# Reshaping a nanobody against a DUF2442 protein

The target is a bacterial DUF2442 domain-containing protein.

Target sequence: MYRIFSGVVPMPNYLLKLYLRNGSVRFFDVKSYLKKNEFEILKDMSLFNNVCLNKFDEICWKDLNLKIDKEIVISNMY

Starting nanobody (VHH), numbered sequentially along the chain: QVQLVETGGGLVQPGGSLRLSCTASGFISSFSFDTWYRQAPGKQRELVAVIWKEGGRTNYTDSVRGRFTISRDNTKNMVYLQMNSLKPEDTAVYYCNVSLSGSWGQGTQVTVSS

This is the structural model for those sequences.
């Protein structure tokens, strides 16, 4: 499995700061996902902040069994 | 605008069971999910369980998975948390919430002690 991300840090306003293994830093905006019923619970910032990367480079919230596909993050990060 | 009342807490021995109930009243403009949280003294409030309206899907924090079951009775507008195989680390005040209503009840104390 080719890994691209080395870390994720939650930021204010539902942004994720993404550290890439090549040393660059990108951002991913989760706000569009908060309109989806399954993801609406992430409006609670304490839950949003409990974000992690899994071994497949997916952005995850394990206690909620929610994740965002790696390809979607890569395609929309800036 | 939403009032939440948690009941069913108490003192039990390790290995015991309790069933918590949550009654929600007042105006609920949107209903997507229900949650149970808990807060032990000196710790931050943590999610315990969630049940989504769509599909009735549930999920649990790892420390309670397999021991706790969240459920909902739509006809009575009630949310439940069945807690089995209780451990001292489950000791906390338990709170329910309905679709991020913004309101919290008084909670119900659960104490697991030998």
């Amino acid at each position: 499995m080719y890994r691209i991300f080395s870390g994720v840090v939650p930021m204010p306003n539902y942004l994720l700061k993404l550290y890439l293994r090549n040393g660059s830093v990108r951002f991913f905006d989760v706000k569009s996902y908060l309109k989806k019923n399954e993801f609406e619970i992430l409006k609670d910032m304490s839950l949003f902040n409990n974000v992690c990367l899994n071994k497949f480079d997916e952005i995850c919230w394990k206690d909620l069994n929610l994740k965002i596909d790696k390809e979607i993050v890569i395609s929309n990060m800036y | 605008q939403v009032q939440l009342v948690e009941t069913g807490g108490g003192l039990v021995q390790p290995g015991g069971s309790l069933r918590l109930s949550c009654t929600a009243s007042g105006f609920i403009s949107s209903f997507s999910f229900d949650t149970w949280y808990r807060q032990a003294p000196g710790k931050q409030r943590e999610l315990v369980a969630v049940i989504w309206k769509e599909g009735g899907r549930t999920n649990y924090t790892d420390s309670v998975r397999g021991r706790f079951t969240i459920s909902r009775d739509n006809t009575k507008n009630m949310v439940y948390l069945q807690m089995n195989s209780l451990k001292p680390e489950d000791t906390a005040v338990y709170y329910c919430n309905v679709s991020l209503s913004g309101s919290w009840g008084q909670g119900t104390q659960v104490t697991v002690s030998s």

All structures and outcomes here are model predictions, and none has been tested by experiment.

## Step 1: S32T+T35Q+R57H

Does binding survive S32T+T35Q+R57H in the nanobody intact?

Result: No, it is predicted to weaken. In the starting binder's CDR1 loop, S32 hydrogen-bonds to target E40 and T35 grazes target I41, while R57 in CDR2 forms a salt bridge with target E38. The variant cannot be placed reliably on the target. Histidine, shorter than arginine and mostly neutral, may lose the salt bridge, but no single replacement can be blamed. The starting design remains the current lead.

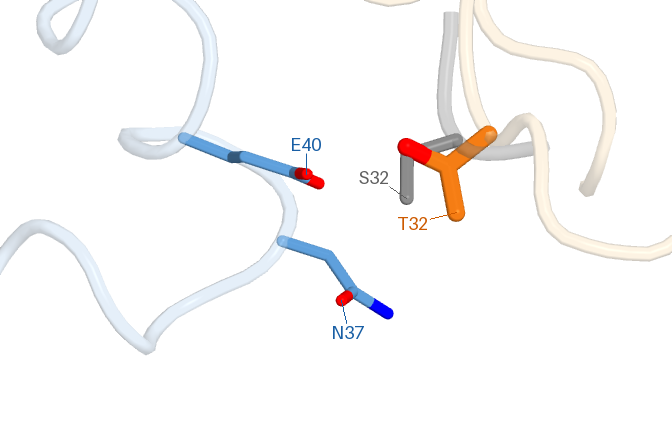
S32T is overlaid on the earlier design's pose, with the old side chain gray, the new one orange and target N37 and E40 blue. Dashes in these pictures mark polar contacts in a single prediction; the text counts only contacts that most of the models share.

## Step 2: L100P

Relative to the current lead, would L100P be expected to raise or lower binding?

Result: Raise it, most likely. Binder L100 in CDR3 rests against target K43, whereas proline reaches both K43 and D44. CDR1 gains too: binder F31 meets target E40, and binder S32 settles against target N37 and hydrogen-bonds to its backbone. Proline's ring restricts the backbone and may hold CDR3 in a shape that seats both loops better. L100P is carried forward.

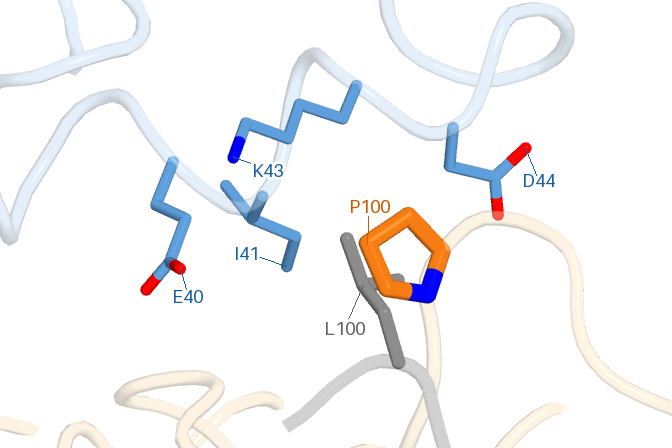
L100P is shown with target E40, I41, K43 and D44.

## Step 3: W52Y

Would you expect W52Y to loosen this binder's hold on the target?

Result: Yes, the predicted hold loosens greatly. Binder W52 in CDR2 lies against target E38 and L64 and hydrogen-bonds to the E38 backbone. With tyrosine, no dependable binding arrangement emerges. Its ring is smaller and its hydrogen-bond donor sits elsewhere, so it may be unable to do both jobs in this setting. The current lead keeps W52.

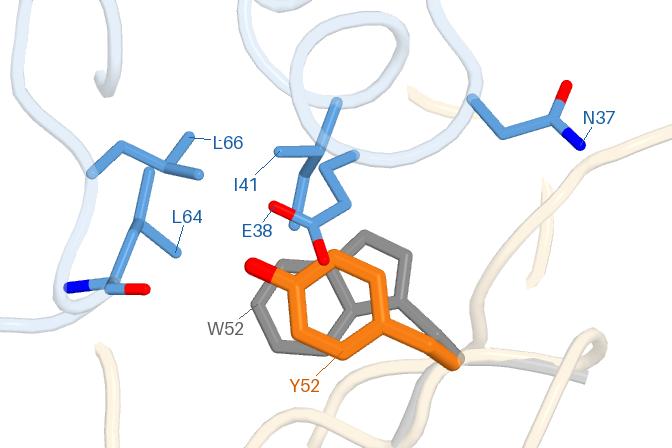
W52Y is overlaid on the earlier pose near target E38, I41, L64 and L66.

## Step 4: R57K

What is the binding outcome of R57K?

Result: A large predicted reduction. Binder R57 pairs with the negative charge of target E38, and the lysine variant's position on the target is uncertain. Both residues are positive, so charge alone seems insufficient in this design; arginine's reach or its broad hydrogen-bonding tip may matter. The replacement is dropped.

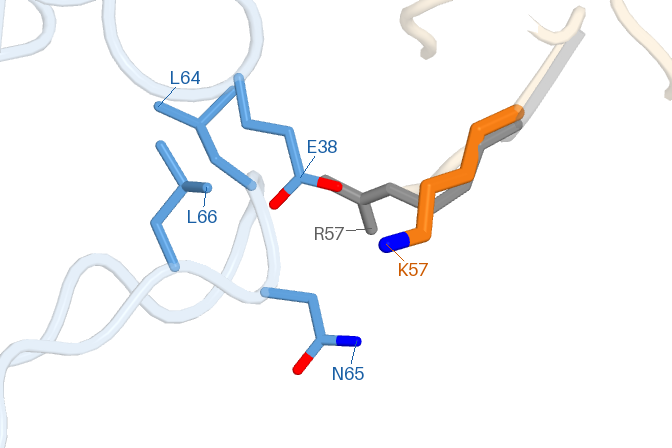
R57K is overlaid on the earlier pose beside target E38, L64, N65 and L66.

## Step 5: F33W+R57K+P100K

Is the F33W+R57K+P100K variant a weaker or stronger partner for the target?

Result: Weaker, the prediction suggests. In the current lead, binder F33 in CDR1 covers target E40 and I41, binder R57 pairs with target E38, and binder P100 touches target K43 and D44. All three sites change at once and no trustworthy complex results, so the effects cannot be separated. None of the replacements is kept.

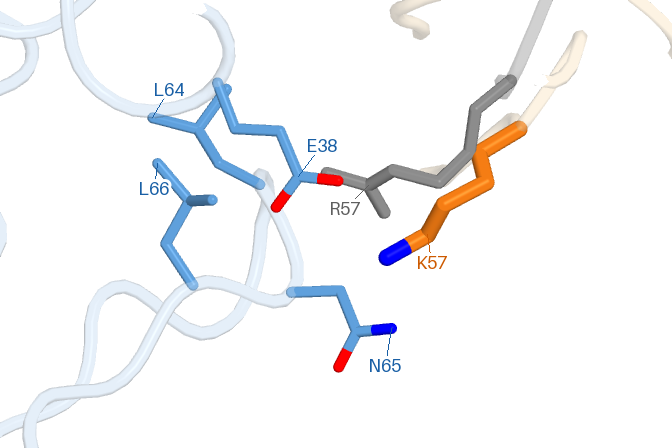
R57K is shown with target E38, L64, N65 and L66.

## Step 6: S32T

Does binding survive S32T on its own?

Result: No, modelled binding weakens sharply. Binder S32 nestles against target N37, hydrogen-bonds to that residue's backbone, and bonds to target E40 through both its own backbone and its side chain. The threonine variant has no well-defined placement. Threonine keeps the hydroxyl, but its extra methyl group may crowd the site or turn the hydroxyl away. S32 stays.

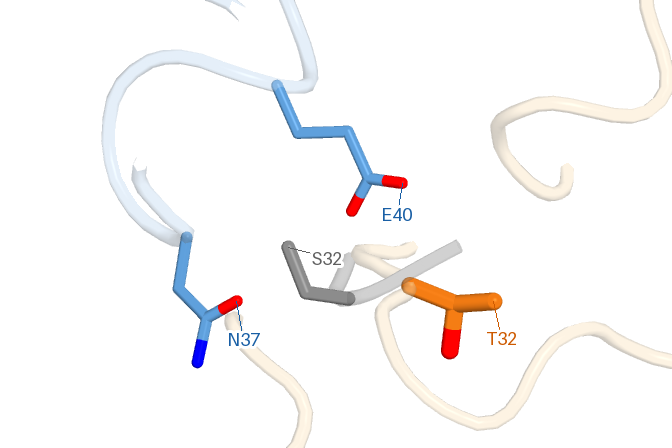
S32T is overlaid on the earlier pose next to target N37 and E40.

## Step 7: F33Y

Compared with the current lead, should F33Y raise or lower binding?

Result: It is expected to raise it. Binder Y33 lies against target E40 and I41, just as phenylalanine does, so the contacts do not explain the gain. A ring with a polar tip may suit a surface that is partly charged and partly hydrophobic. F33Y joins L100P in the current lead.

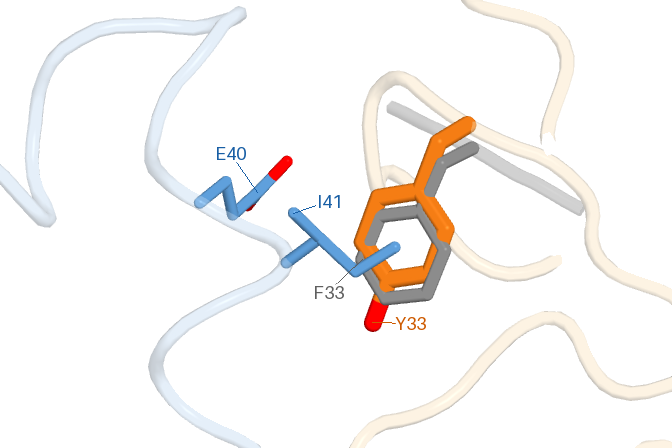
F33Y is shown with target E40 and I41.

## Step 8: W52Y

With binder Y33 in place, would you expect W52Y to loosen the hold?

Result: Yes, it is predicted to loosen severely. Binder W52 now spans target E38, L64 and L66 and still hydrogen-bonds to the E38 backbone. Tyrosine again leaves the complex unresolved, which suggests that the gain in CDR1 cannot make up for a smaller ring in this version of CDR2. The current lead is unchanged.

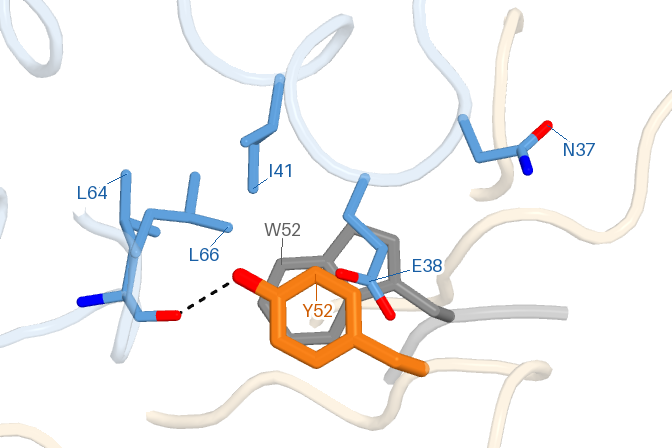
W52Y is shown among target N37, E38, I41, L64 and L66.

## Step 9: P100A

What does P100A do to binding?

Result: It reduces predicted binding. Binder P100 leans on target K43 and D44, while alanine makes no lasting contact. CDR1 also suffers: binder F31 leaves target E40, and binder S32 loses its bond to the target N37 backbone and its own backbone bond to E40. This roughly reverses step 2, supporting the idea that position 100 influences how CDR1 sits. P100 is retained.

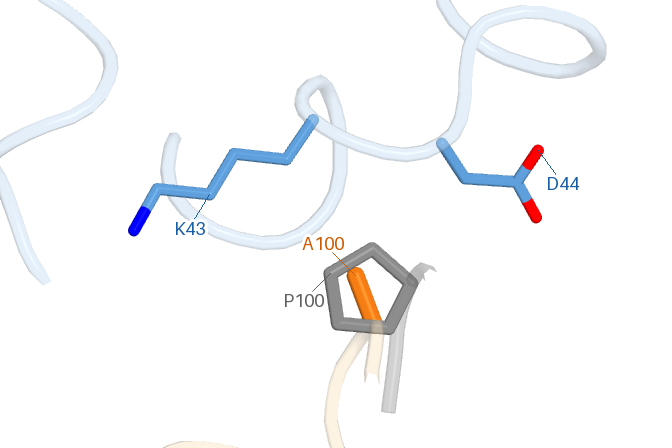
P100A is shown with target K43 and D44.

## Step 10: S32G

Is the S32G variant a weaker or stronger partner?

Result: Far weaker, by prediction. Glycine removes the hydroxyl from binder S32, which takes part in the hydrogen bonding to target N37 and E40, and the variant finds no convincing fit. Together with S32T, this suggests that the site needs both serine's hydroxyl and its small size, although added loop flexibility could also contribute. S32G is set aside.

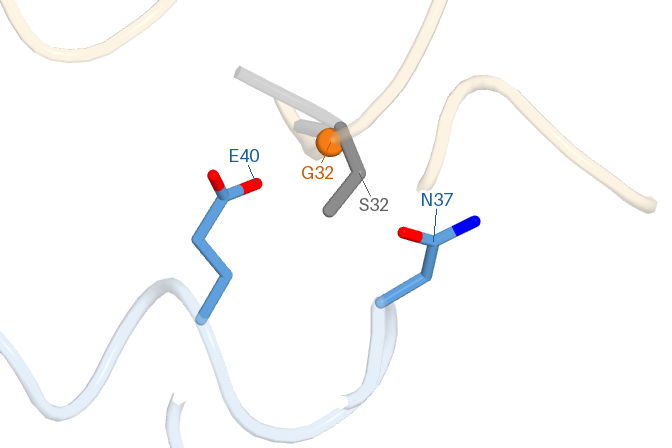
S32G is overlaid on the earlier pose beside target N37 and E40.

## Step 11: N59G

Does binding survive N59G intact?

Result: Yes, and it is predicted to improve. Binder N59 in CDR2 hydrogen-bonds to the backbone of target K62 and D63 and rests on target L64 and N65. Glycine only skims this stretch, but other residues engage. The binder's T58 backbone bonds to target N65, its Y60 backbone bonds to the backbone of target D63, and its V50 presses on target L64.

Removing the side chain plausibly lets the two chains draw closer. That appears to outweigh the lost contacts of binder F31, E54 and P100 with target E40, N37 and K43, respectively. N59G is carried forward.

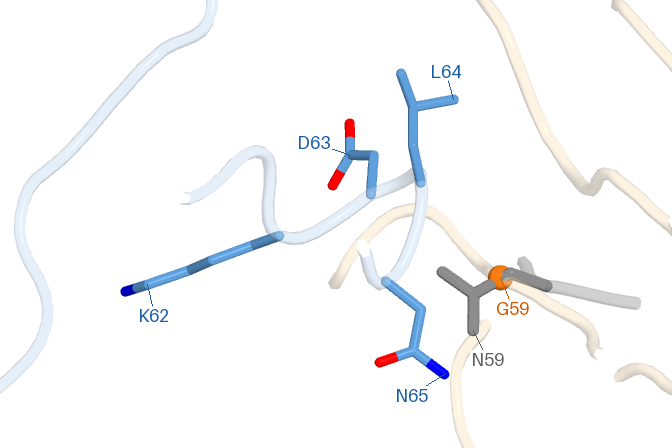
N59G is shown with target K62, D63, L64 and N65.

## Step 12: V50L

Relative to the current lead, would V50L be expected to raise or lower binding?

Result: Lower it, most likely. Binder V50 in CDR2 fits against hydrophobic target I41 and L64, yet the larger leucine only brushes them. Binder W52, R57 and R65 gain contacts along target D63 to N65. Meanwhile, binder S32 and Y33 lose contacts with target E40, and W52 loses its bond to the target E38 backbone. The extra bulk may tilt the binder away from the target's helix. V50 stays.

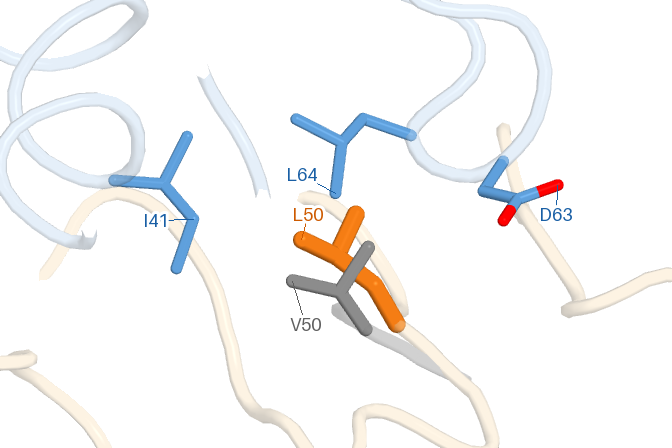
V50L is shown with target I41, D63 and L64.

## Step 13: S32E+W52Y

Would you expect S32E+W52Y to loosen the binder's hold?

Result: Yes, the computed hold loosens. Binder E32 still touches target N37 but lacks serine's hydrogen bonds to N37 and E40, and its negative charge may be unwelcome near E40. Binder Y52 keeps the packing against target E38, L64 and L66, while its hydrogen bond moves from the E38 backbone to that of L64. Binder R57 also gains packing against target N65. The contacts point to S32E as the likelier cost, though the pair does not isolate it. Neither is kept.

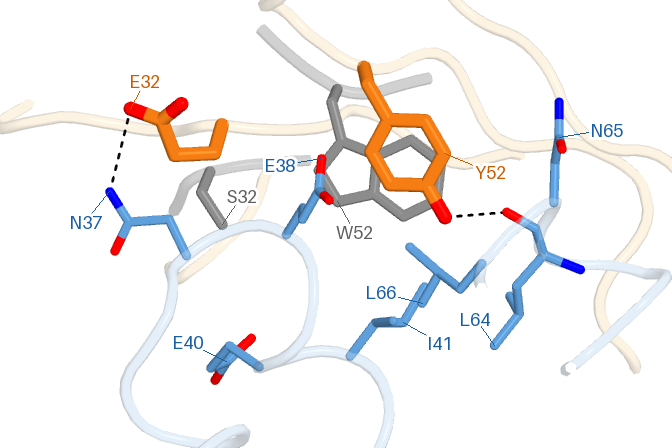
W52Y and S32E are shown near target N37, E38, E40, L64 and L66.

## Step 14: W52Y+R57K+S101N

What is the binding outcome of W52Y+R57K+S101N?

Result: A predicted improvement. Binder Y52 lies against target E38 and L66 and bonds to the L64 backbone instead of the E38 backbone. In the current lead, binder R57 only hydrogen-bonds to the target N65 backbone; lysine keeps that bond, rests against N65 and restores the salt bridge to target E38. Neither residue at CDR3 position 101 steadily touches the target. Elsewhere, binder E54 bonds to target N37, and binder R65 forms a salt bridge with target D63.

W52Y and R57K each fare badly alone in earlier designs. They may now benefit from the seating that follows N59G, from each other or from S101N, and no variant separates these possibilities. All three are carried forward.

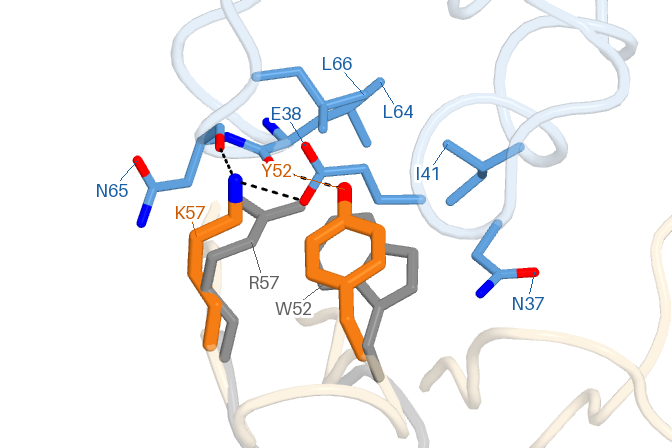
W52Y and R57K are shown near target E38, L64, N65 and L66.

## Step 15: Y33K

Is the Y33K variant a weaker or stronger partner for the target?

Result: Much weaker, as modelled. Binder Y33 covers target E40 and I41, and with lysine the binder cannot be positioned with any certainty. A positive charge might seem a match for E40, but a thin, flexible chain probably cannot replace the flat surface that phenylalanine or tyrosine offers I41. The current lead keeps Y33.

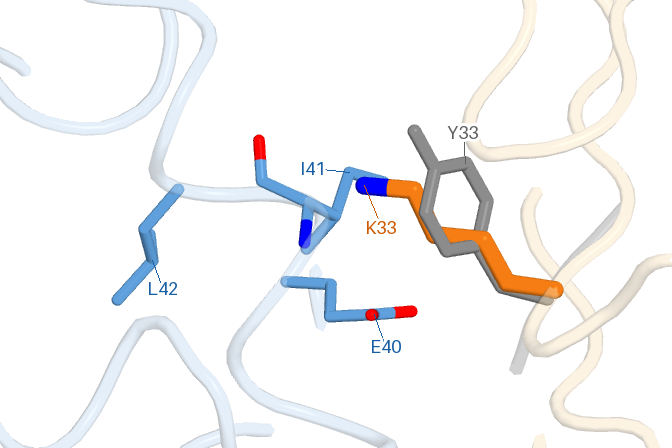
Y33K is overlaid on the earlier pose near target E40, I41 and L42.

## Step 16: K57D

Does binding survive K57D intact?

Result: No, predicted binding falls steeply. Binder K57 forms a salt bridge with target E38 and also engages target N65. The aspartate variant yields no reliable complex. It is shorter and opposite in charge, so it likely turns attraction to E38 into repulsion. K57 remains.

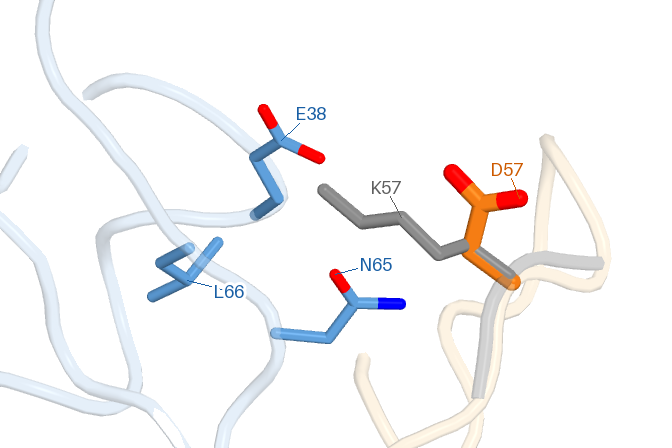
K57D is overlaid on the earlier pose beside target E38, N65 and L66.

## Step 17: S32N+Y33K

Against the current lead, should S32N+Y33K raise or lower binding?

Result: It is expected to lower it greatly. The pair alters both binder S32, which hydrogen-bonds to target N37 and E40, and binder Y33, which sits on target E40 and I41. No clear binding arrangement results. Y33K is already very costly alone, so asparagine offers no evident rescue and its own effect is unknown. Both are dropped.

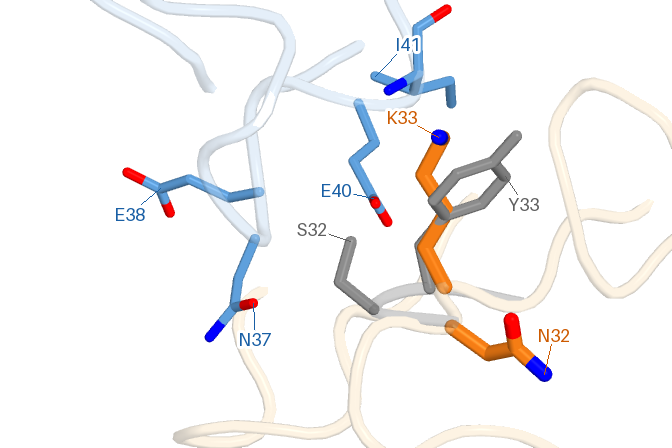
Y33K and S32N are overlaid on the earlier pose with target N37, E38, E40 and I41.

## Step 18: D34V+P100H

Would you expect D34V+P100H to loosen the hold on the target?

Result: No, the predicted hold tightens. Binder P100 by now only grazes target K43, and histidine restores packing there. Position 34 in the binder's CDR1 has no persistent target contact before or after, so any effect of D34V is probably indirect. Binder framework residue D62 gains a salt bridge with target K62, while binder S32 and E54 lose hydrogen bonds to target N37. The credit cannot be divided, and both replacements are kept.

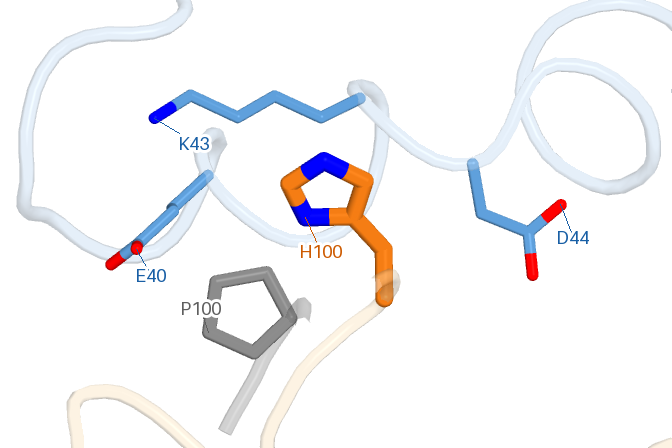
P100H is shown with target E40, K43 and D44.

## Step 19: G59S

What happens to binding with G59S?

Result: A large computed reduction. Where binder G59 makes only light contact, serine hydrogen-bonds to the backbone of target D63 and N65 and rests against target L64 and N65. However, the backbone bond between binder Y60 and target D63 disappears, as does the salt bridge between binder D62 and target K62. As with asparagine, a side chain here seems to make its own contacts at the expense of its neighbours'. G59 stays.

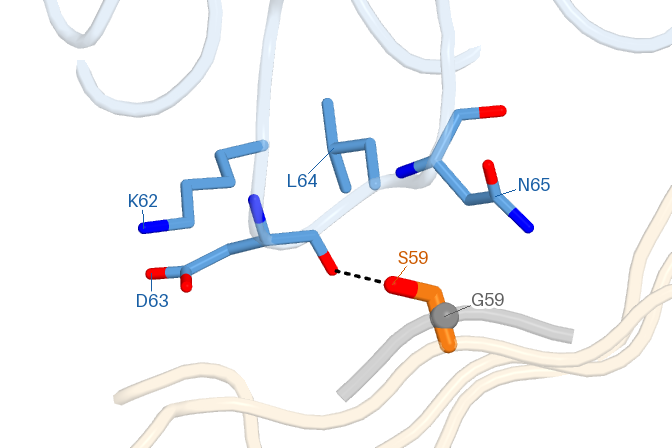
G59S is shown with target K62, D63, L64 and N65.

## The resulting design

The best design is the one from step 18, which differs from the start by F33Y+D34V+W52Y+R57K+N59G+L100H+S101N. It is predicted to bind far better than the starting nanobody, and its interface is modelled with confidence.

Final sequence: QVQLVETGGGLVQPGGSLRLSCTASGFISSFSYVTWYRQAPGKQRELVAVIYKEGGKTGYTDSVRGRFTISRDNTKNMVYLQMNSLKPEDTAVYYCNVSHNGSWGQGTQVTVSS

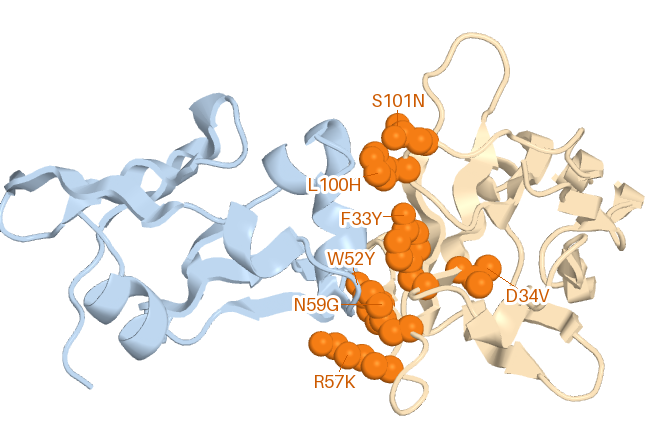
The whole final complex has the target in pale blue and the binder in pale orange, with side chains that differ from the start as orange spheres.

## What this target wants from a binder

Along the target's helical E38 to K43 stretch, the predictions favor serine at binder position 32 to hydrogen-bond with E40, and an aromatic ring at 33, preferably tyrosine, over E40 and I41. Binder position 100 does best with a side chain that packs against target K43: proline outperforms leucine and alanine, and histidine does well alongside D34V.

In CDR2, they favor compact V50 against target I41 and L64, an aromatic residue at 52 across target E38, L64 and L66, and a positive residue at 57 within reach of target E38. Glycine at binder position 59 appears to let the backbone of T58 and Y60 bond to target N65 and D63. The framework contributes as well: binder L47 lies on target L47, D63 and L64, binder T61 bonds to target D63, and binder D62 pairs with target K62 despite the like charge of target D63 nearby.

In the binder, the predictions argue against replacing S32, and against lysine at 33, leucine at 50, aspartate at 57, alanine at 100 and even a small side chain at 59. They also favor judging conservative replacements in context: W52Y and R57K are each very costly in earlier designs, yet both belong to the best one.